Tuning a nanobody against a Dabb family protein

The target is a Dabb family protein from Microbacteriaceae, possibly one domain of a longer chain. The site is a largely helical surface where acidic side chains surround small nonpolar ones, bordered by loops and strands.

Target sequence: MIVHNIAFKLAETDPRVRAEQTAEFARRIRDLGGKVPGLQSISVGTDVGRIADHYDLVLVSHHDSYEDLEAYQAHPLHVEVIEFGKTIVSARACVDYEVA

Starting nanobody (VHH): QVQLVESGGGLVQAGGSLRLSCAASGYTDGINWMGWFRQAPGKEREGVAAMVVSTDKALYADSVKGRFTISRDKGKNTVYLQMDSLKPEDTATYYCAAGIRRRGSWLDIHWGQGTQVTVSS

Structure prediction before any mutation:
């Protein structure tokens, strides 16, 4: 099983707009749950906001295989979420790891 | 460094069919998936279909399942979108897209110029 982790940092500096963008991005990511083949589960957490240098949100998704992760990432619905993310994200950090 | 060229758009009556083609050239070894997106005036671009190059797995938006078929010519970096049972709601500019694997990024998406599909009632 593959666990896919991505943390995102948004470019916006206005805290109100940044919070709105974070919530919308999280909503779009969560909406993929149950709709995309190869996506076993997905969760999104938003940063608690106490440390200024922290990233804004993290997703964690589970896939039965790396091939399922690739199919998930190529899915048109996922690509739509990526294209939205490109308009607001300034940085990403990604880790994929295997579990039994 | 990847170029995508769409063809096959046009005007068709509702219930009719069209077949779109997209040929990829340039640096094609890094293509992970190829697919189709569409945009109608005043709307956001929406995903239609995609194919994972390594497995030929086909993926579809719910709105086109059973009516549209994505396929690939295995000897070429060309994907096709067969569009059957077309509806006026399918009227849009159709864009070919390719996801390029870069070191650590899946946000590297290349887009074609688009081809117009118009479905008259």
């Amino acid at each position: 099983m593959i666990v896919h982790n991505i943390a995102f940092k948004l470019a916006e500096t206005d805290p109100r707009v940044r919070a709105e963008q974070t919530a919308e991005f999280a909503r779009r990511i969560r909406d993929l749950g149950g709709k995309v083949p190869g996506l076993q589960s997905i969760s999104v957490g938003t940063d608690v906001g106490r440390i200024a240098d922290h990233y804004d949100l993290v997703l964690v998704s589970h896939h039965d295989s790396y091939e399922d992760l690739e199919a998930y990432q190529a899915h048109p619905l996922h690509v739509e979420v990526i294209e939205f993310g490109k308009t607001i994200v300034s940085a990403r950090a990604c880790v994929d790891y295997e579990v039994a | 460094q990847v170029q995508l060229v769409e063809s096959g758009g046009g005007l068709v009556q509702a219930g009719g069919s069209l077949r779109l083609s997209c040929a990829a050239s340039g640096y094609t070894d890094g293509i992970n998936w190829m697919g189709w997106f569409r945009q109608a005036p005043g709307k956001e671009r929406e995903g239609v279909a995609a194919m994972v190059v390594s497995t030929d797995k086909a993926l579809y938006a719910d709105s086109v399942k059973g009516r549209f078929t994505i396929s690939r010519d295995k000897g070429k970096n060309t994907v096709y979108l067969q569009m059957d049972s077309l509806k006026p709601e399918d009227t849009a500019t159709y864009y070919c897209a390719a996801g390029i694997r870069r070191r650590g990024s899946w946000l590297d998406i290349h887009w074609g110029q688009g081809t117009q599909v118009t479905v008259s009632s």

All structures and binding outcomes here come from computation, with no experiment behind them. Numbering runs sequentially along each chain and follows no antibody scheme.

At the start, the nanobody's Trp33, Phe37, Ala50 and Leu59 cover the target's Ala71, Ala74, His75, Pro76 and Val79. CDR3 reaches toward target Gln73, Lys86 and Arg92, and framework Glu44 pairs with target Arg28. Each mutant is built on the incumbent, the best design so far, and compared with it. Changed residues always belong to the nanobody, and the residues they contact belong to the target.

The first mutant is p.Ser105Asp/p.Ile109Gly, in CDR3, where Ser105 hydrogen-bonds to Arg92 and Ile109 grazes Val79, Ile82, Glu83 and Lys86. Predicted binding is about the same, so the starting design stays. Asp105 lies against His4 and Gln73 instead of pairing with Arg92, and Gly109 only brushes Lys86. Either neither original side chain matters much here, or the effects cancel.

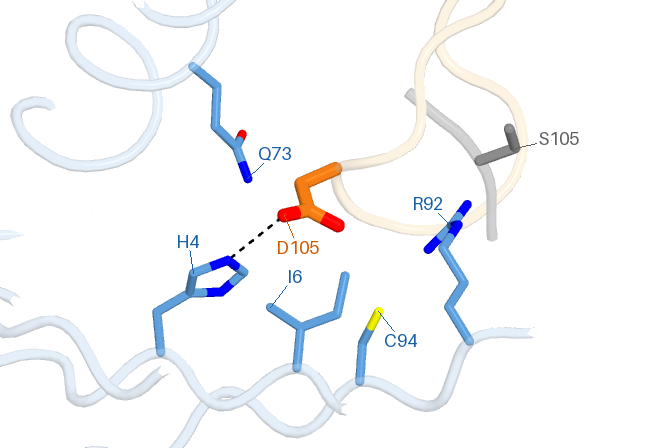
The p.Ser105Asp change near target His4, Gln73 and Arg92, with the old binder laid onto the new pose, the old side chain gray, the new one orange and target residues blue. In every panel, a dashed line is a polar contact in that particular model; some don't hold up in repeat predictions, and the text doesn't count them.

In p.Ala50Val/p.Thr55Lys, both changes fall in CDR2. Ala50 rests on Pro76, and Thr55 hardly reaches Glu67. The pair is predicted to impair binding and is dropped. Val50 now meets Ala74 as well as Pro76, and Lys55 leans on Glu67 without a salt bridge. These added contacts do not explain the loss, though a branched residue may be cramped at position 50.

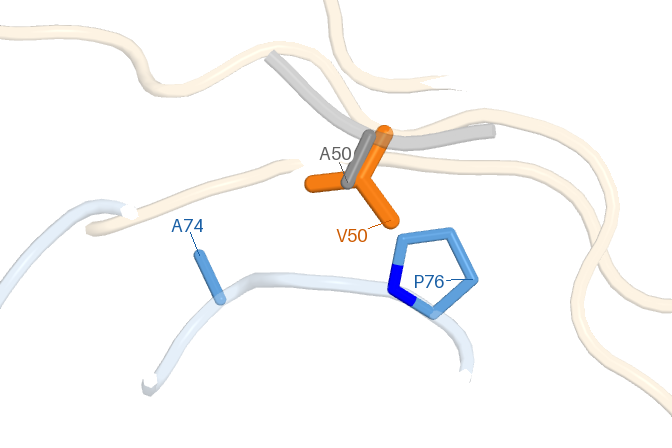
The p.Ala50Val change beside target Ala74 and Pro76.

Next, p.Ala50Lys/p.Leu59Tyr replaces the same alanine and the CDR2 leucine that covers Ala71, Ala74 and His75. By the model, this mutant is far less likely to bind. It has no reliable placement on the target, so no new contacts can be read. A long charged chain and a large ring plausibly overfill this close-fitting patch.

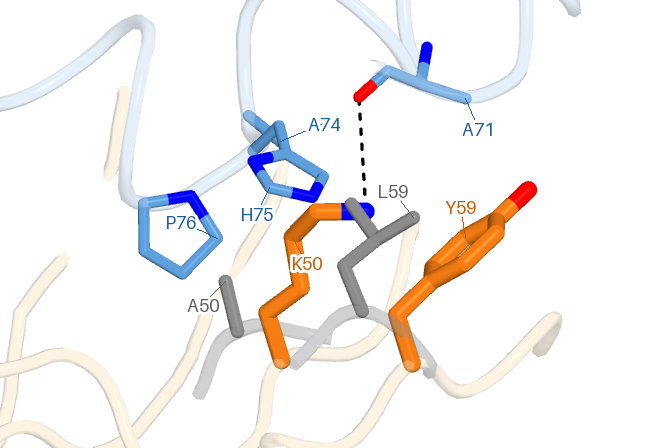
The p.Leu59Tyr and p.Ala50Lys changes with target Ala71, Ala74, His75 and Pro76.

The mutant p.Val52Glu/p.Gly104Asp adds two acids. Val52 in CDR2 skims Glu70, Ala71 and Ala74, while Gly104 in CDR3 has no lasting contact. Predicted binding is severely impaired, and again no dependable pose emerges. Repulsion between nanobody Glu52 and target Glu70 is a reasonable guess, although losing the glycine could also disturb CDR3.

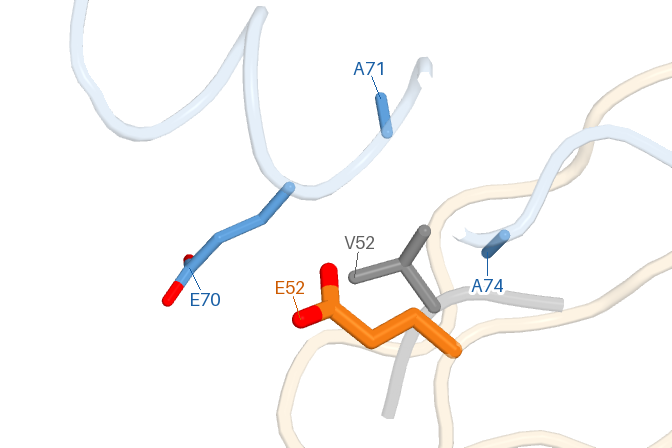
The p.Val52Glu change near target Glu70, Ala71 and Ala74.

With p.Asn32Phe/p.Lys57Arg, the residues replaced are a CDR1 asparagine at the fringe of Glu70 and a CDR2 lysine lying on Ala71. The pair is predicted to improve binding and becomes the incumbent. Phe32 packs against Glu70 and Gln73, Arg57 keeps Ala71 and adds a salt bridge to Asp68, and nanobody Ile109 settles on Glu83. The ring probably buries more surface while arginine's broad charged tip reaches an acid. Either could account for the gain.

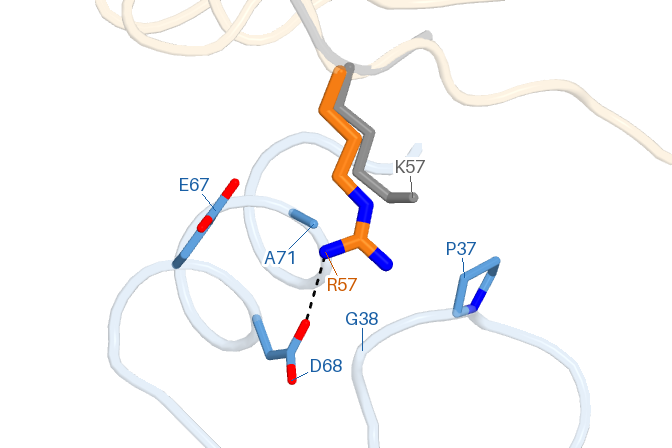
The p.Lys57Arg change with target Glu67, Asp68 and Ala71.

In p.Thr55Asn/p.Leu107Asp, Thr55 is still only just in reach of Glu67, and Leu107 in CDR3 makes a backbone hydrogen bond to Lys86. The model finds this mutant more likely to bind, so both changes are carried forward. Contacts at the two positions stay much the same. Nanobody Phe32 gains Ala74, while Arg101 loses its salt bridge to Glu70 and Trp111 leaves Glu83. The contacts offer no clear explanation, though an acid may suit the neighborhood of target Lys86 and Arg92.

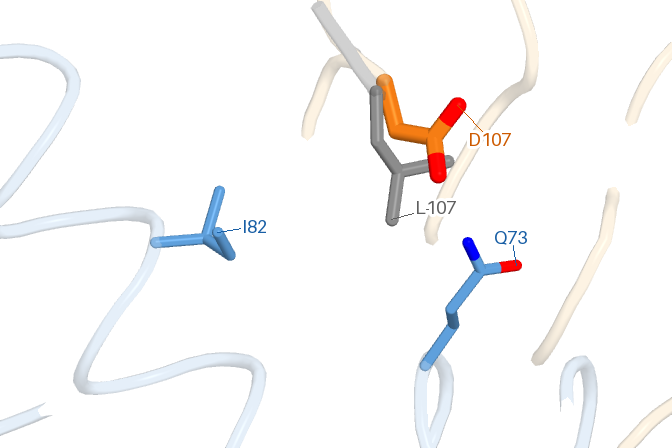
The p.Leu107Asp change with target Gln73 and Ile82.

The changes p.Arg57Ala/p.Leu59Phe act on the arginine that contacts Asp68 and Ala71 and the leucine over Ala71, Ala74 and His75. Binding is predicted to suffer greatly, and the incumbent stands. Ala57 holds nothing steadily, and Phe59 reaches Pro37 but gives up Ala74. The backbone hydrogen bond from nanobody Tyr60 to His75 also disappears. Despite gains elsewhere, the lost salt bridge and altered packing probably cost too much.

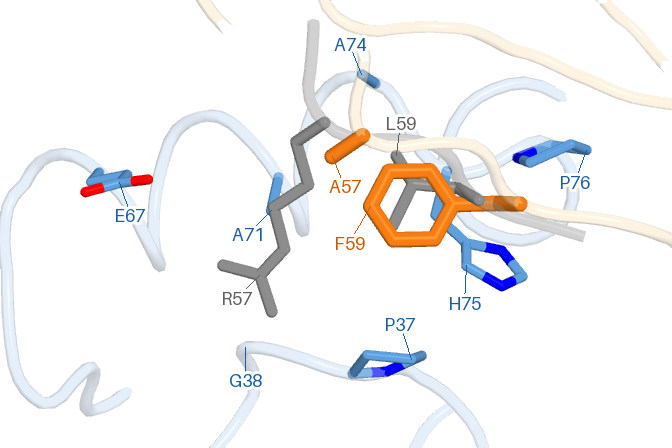
The p.Leu59Phe and p.Arg57Ala changes with target Pro37, Glu67, Ala71, Ala74 and His75.

Then p.Leu59Pro/p.Asp108Glu exchanges that leucine along with a CDR3 aspartate that grazes Lys86. This mutant is less likely to bind, by the model, and is set aside. Pro59 trades Ala71 for Pro76, while Glu108 remains peripheral. Nanobody Val52 and Asn55 gain contacts, but Phe32 loses Ala74 and Ala50 loses Pro76. Proline may distort the strand that presents these CDR2 side chains.

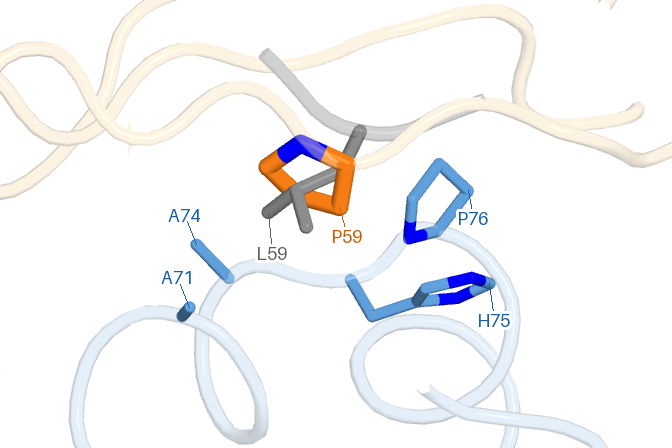
The p.Leu59Pro change with target Ala71, Ala74, His75 and Pro76.

In p.Val52Phe/p.Leu59Ala, the valine skimming Glu70, Ala71 and Ala74 grows, and the leucine on Ala71, Ala74 and His75 shrinks. The model predicts a large loss of binding. Phe52 packs only on Glu70, Ala59 keeps only His75, and nanobody Phe32 loses Glu70, Gln73 and Ala74. The new ring may displace its neighbor, while alanine seems too short to cover the patch.

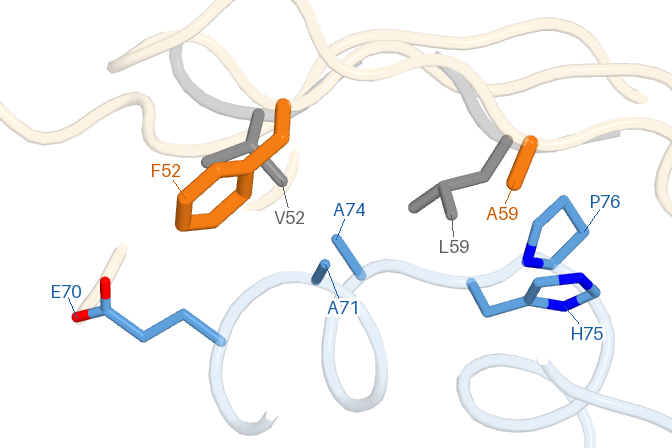
The p.Leu59Ala and p.Val52Phe changes with target Glu70, Ala71, Ala74 and His75.

The mutant p.Asp107Leu/p.Ile109Arg restores the original leucine in place of the aspartate whose backbone bonds to Lys86, and replaces the isoleucine on Glu83. It is predicted to impair binding, so neither change is kept. Leu107 retains the backbone bond and packs on Ile82 and Arg92. Arg109 forms a salt bridge with Glu83 but sits close to the positive Lys86, which may offset the benefit. Nanobody Trp106 also loses a contact with Phe8, and Tyr60 its bond to His75.

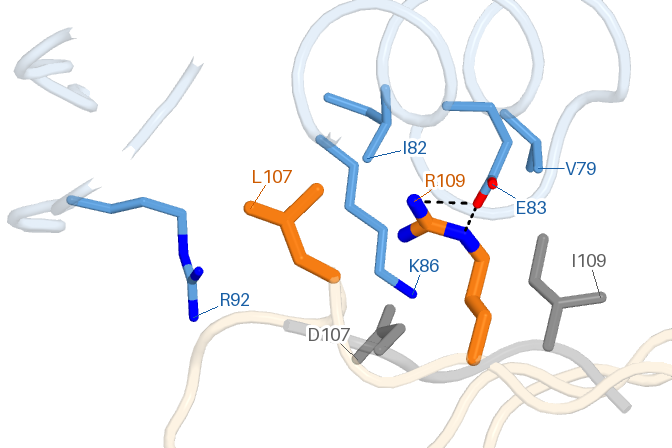
The p.Ile109Arg and p.Asp107Leu changes with target Ile82, Glu83, Lys86 and Arg92.

For p.Ser105Tyr/p.Trp106Lys, the incumbent's Ser105 makes a backbone hydrogen bond to Arg92, and its Trp106 now nestles among Phe8, Ile82, Gly85, Lys86, Val89 and Arg92. The model rates the mutant less likely to bind. Tyr105 lies against Arg92, but Lys106 finds no stable partner. Lysine is probably a poor substitute for a broad ring in a partly nonpolar pocket edged with positive charge.

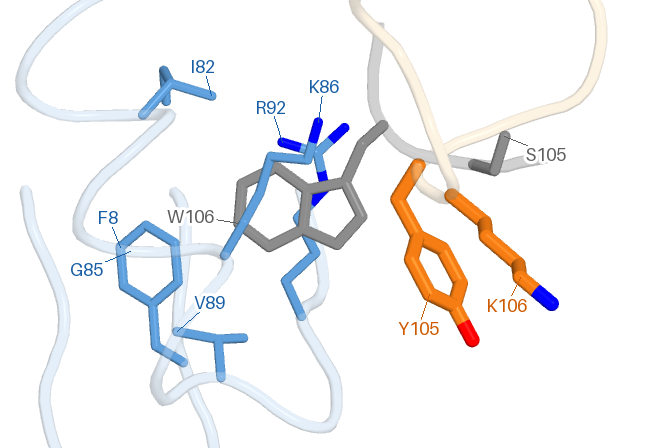
The p.Trp106Lys and p.Ser105Tyr changes with target Phe8, Ile82, Lys86, Val89 and Arg92.

In p.Val52Lys/p.Ile109Val, Val52 starts in only light contact with Glu70, Ala71 and Ala74, and Ile109 rests on Glu83. Predicted binding improves, making this the new incumbent. Lys52 runs along Ala71 and Ala74 and forms salt bridges with Glu67 and Glu70, while Val109 keeps Glu83. In the framework, Phe37 gains Pro76 and Glu80 and Glu44 regains Arg28, though Gly47 loses its backbone bond to Glu80. Lysine is the likelier contributor, with a hydrocarbon stem for the alanines and a charge for the acids, but it is not tested alone.

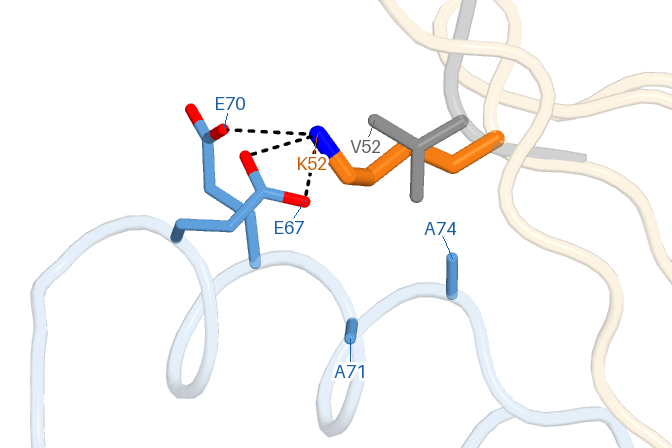
The p.Val52Lys change with target Glu67, Glu70, Ala71 and Ala74.

The pair p.Asn55His/p.Leu59Phe alters an asparagine now hydrogen-bonded to Glu67 and the leucine on Ala71, Ala74 and His75. It is predicted to impair binding badly. His55 keeps the hydrogen bond, and Phe59 adds Pro37 and Pro76 to the leucine's partners. However, nanobody Arg57 loses a salt bridge to Glu67, Tyr60 its bond to His75, and Arg45 its packing on Glu80. The extra bulk may push neighboring contacts apart.

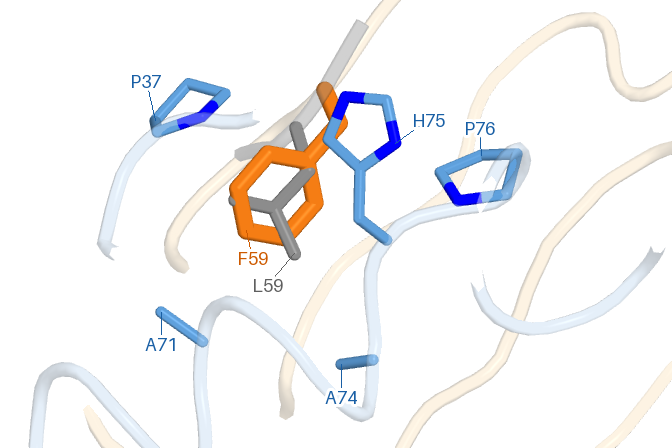
The p.Leu59Phe change with target Pro37, Ala71, Ala74, His75 and Pro76.

In CDR1, p.Phe32Arg/p.Trp33Pro replaces Phe32, which covers Glu70, Gln73 and Ala74, and Trp33, which covers Ala74 and Val79. The mutant is much less likely to bind, by the model, and cannot be placed with confidence. Removing both rings presumably strips away central packing, and proline may also bend the backbone.

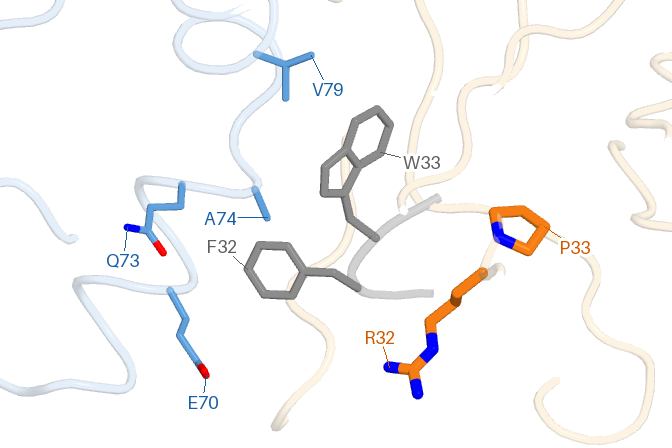
The p.Phe32Arg and p.Trp33Pro changes, laid onto the earlier design's pose, with target Glu70, Gln73, Ala74 and Val79.

The mutant p.Phe32Leu/p.Leu59Phe swaps the ring on Glu70, Gln73 and Ala74 with the leucine on Ala71, Ala74 and His75. Predicted binding falls sharply. Leu32 makes no persistent contact, and Phe59 trades Ala74 for Pro76. Nanobody Phe37 and Arg45 let go of Glu80, although Gly47 regains it. Shape, beyond being nonpolar, seems to matter at these positions.

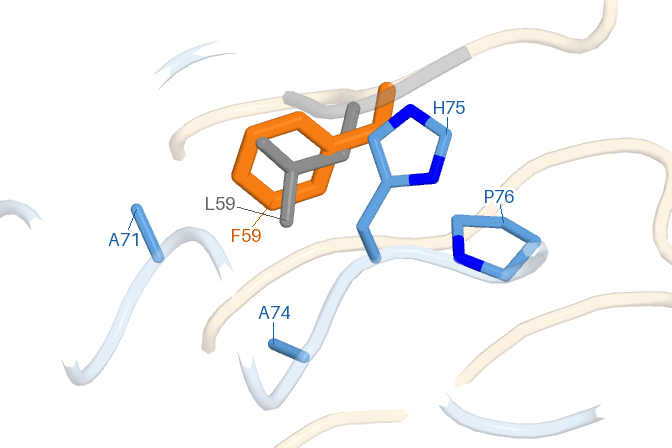
The p.Leu59Phe change with target Ala71, Ala74, His75 and Pro76.

In CDR3, p.Arg101Thr/p.Trp106Gln removes the arginine hydrogen-bonded to Gln73 and the tryptophan among Phe8, Ile82, Lys86, Val89 and Arg92. The pair is predicted to impair binding greatly and yields no trustworthy pose. Glutamine probably cannot fill the pocket, as lysine apparently could not, and the shorter threonine may add to the damage.

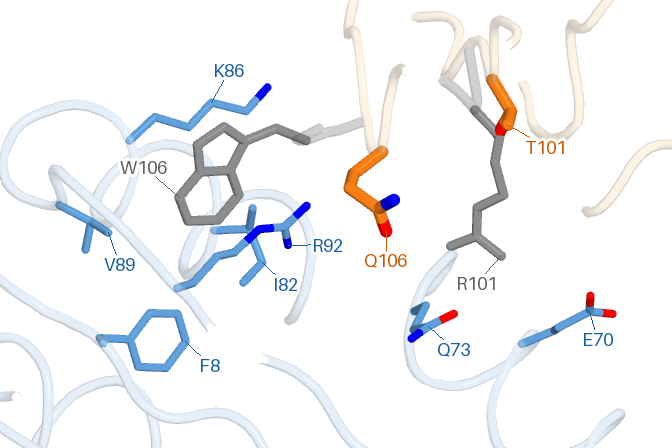
The p.Trp106Gln and p.Arg101Thr changes, laid onto the earlier design's pose, with target Phe8, Gln73, Ile82, Val89 and Arg92.

The best design overall is the incumbent carrying p.Asn32Phe/p.Val52Lys/p.Thr55Asn/p.Lys57Arg/p.Leu107Asp/p.Ile109Val. By the model, it is far more likely to bind than the start, and its interface is predicted with confidence.

Final nanobody: QVQLVESGGGLVQAGGSLRLSCAASGYTDGIFWMGWFRQAPGKEREGVAAMKVSNDRALYADSVKGRFTISRDKGKNTVYLQMDSLKPEDTATYYCAAGIRRRGSWDDVHWGQGTQVTVSS

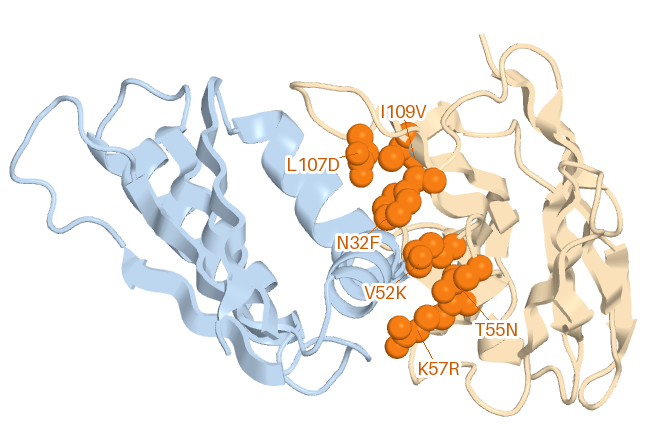
The whole final complex, with the target pale blue, the nanobody pale orange and side chains that differ from the start as orange spheres.

For this target, the predictions favor long positive side chains, nanobody Lys52 and Arg57, facing target Glu67, Asp68 and Glu70, with a small polar Asn55 alongside. They favor aromatic Phe32 and Trp33 over target Gln73, Ala74 and Val79, a small Ala50 against Pro76, and Leu59 across Ala71, Ala74 and His75. In CDR3 they favor Trp106 in the pocket by target Phe8, Ile82 and Val89, backbone bonds from Ser105 and Asp107 to Arg92 and Lys86, and a modest nonpolar residue at 109. Framework Phe37, Glu44 and Arg45 support the interface at target Pro76, Arg28 and Glu80, but are never varied.

The predictions disfavor an acid or ring at nanobody position 52, extra bulk at 50, positive charge near target Lys86, and loss of the rings at 32, 33 and 106. Every mutant that replaces Leu59 fares worse, even when the new residue touches more of the target. Because all changes come in pairs, these preferences for individual positions remain inferences.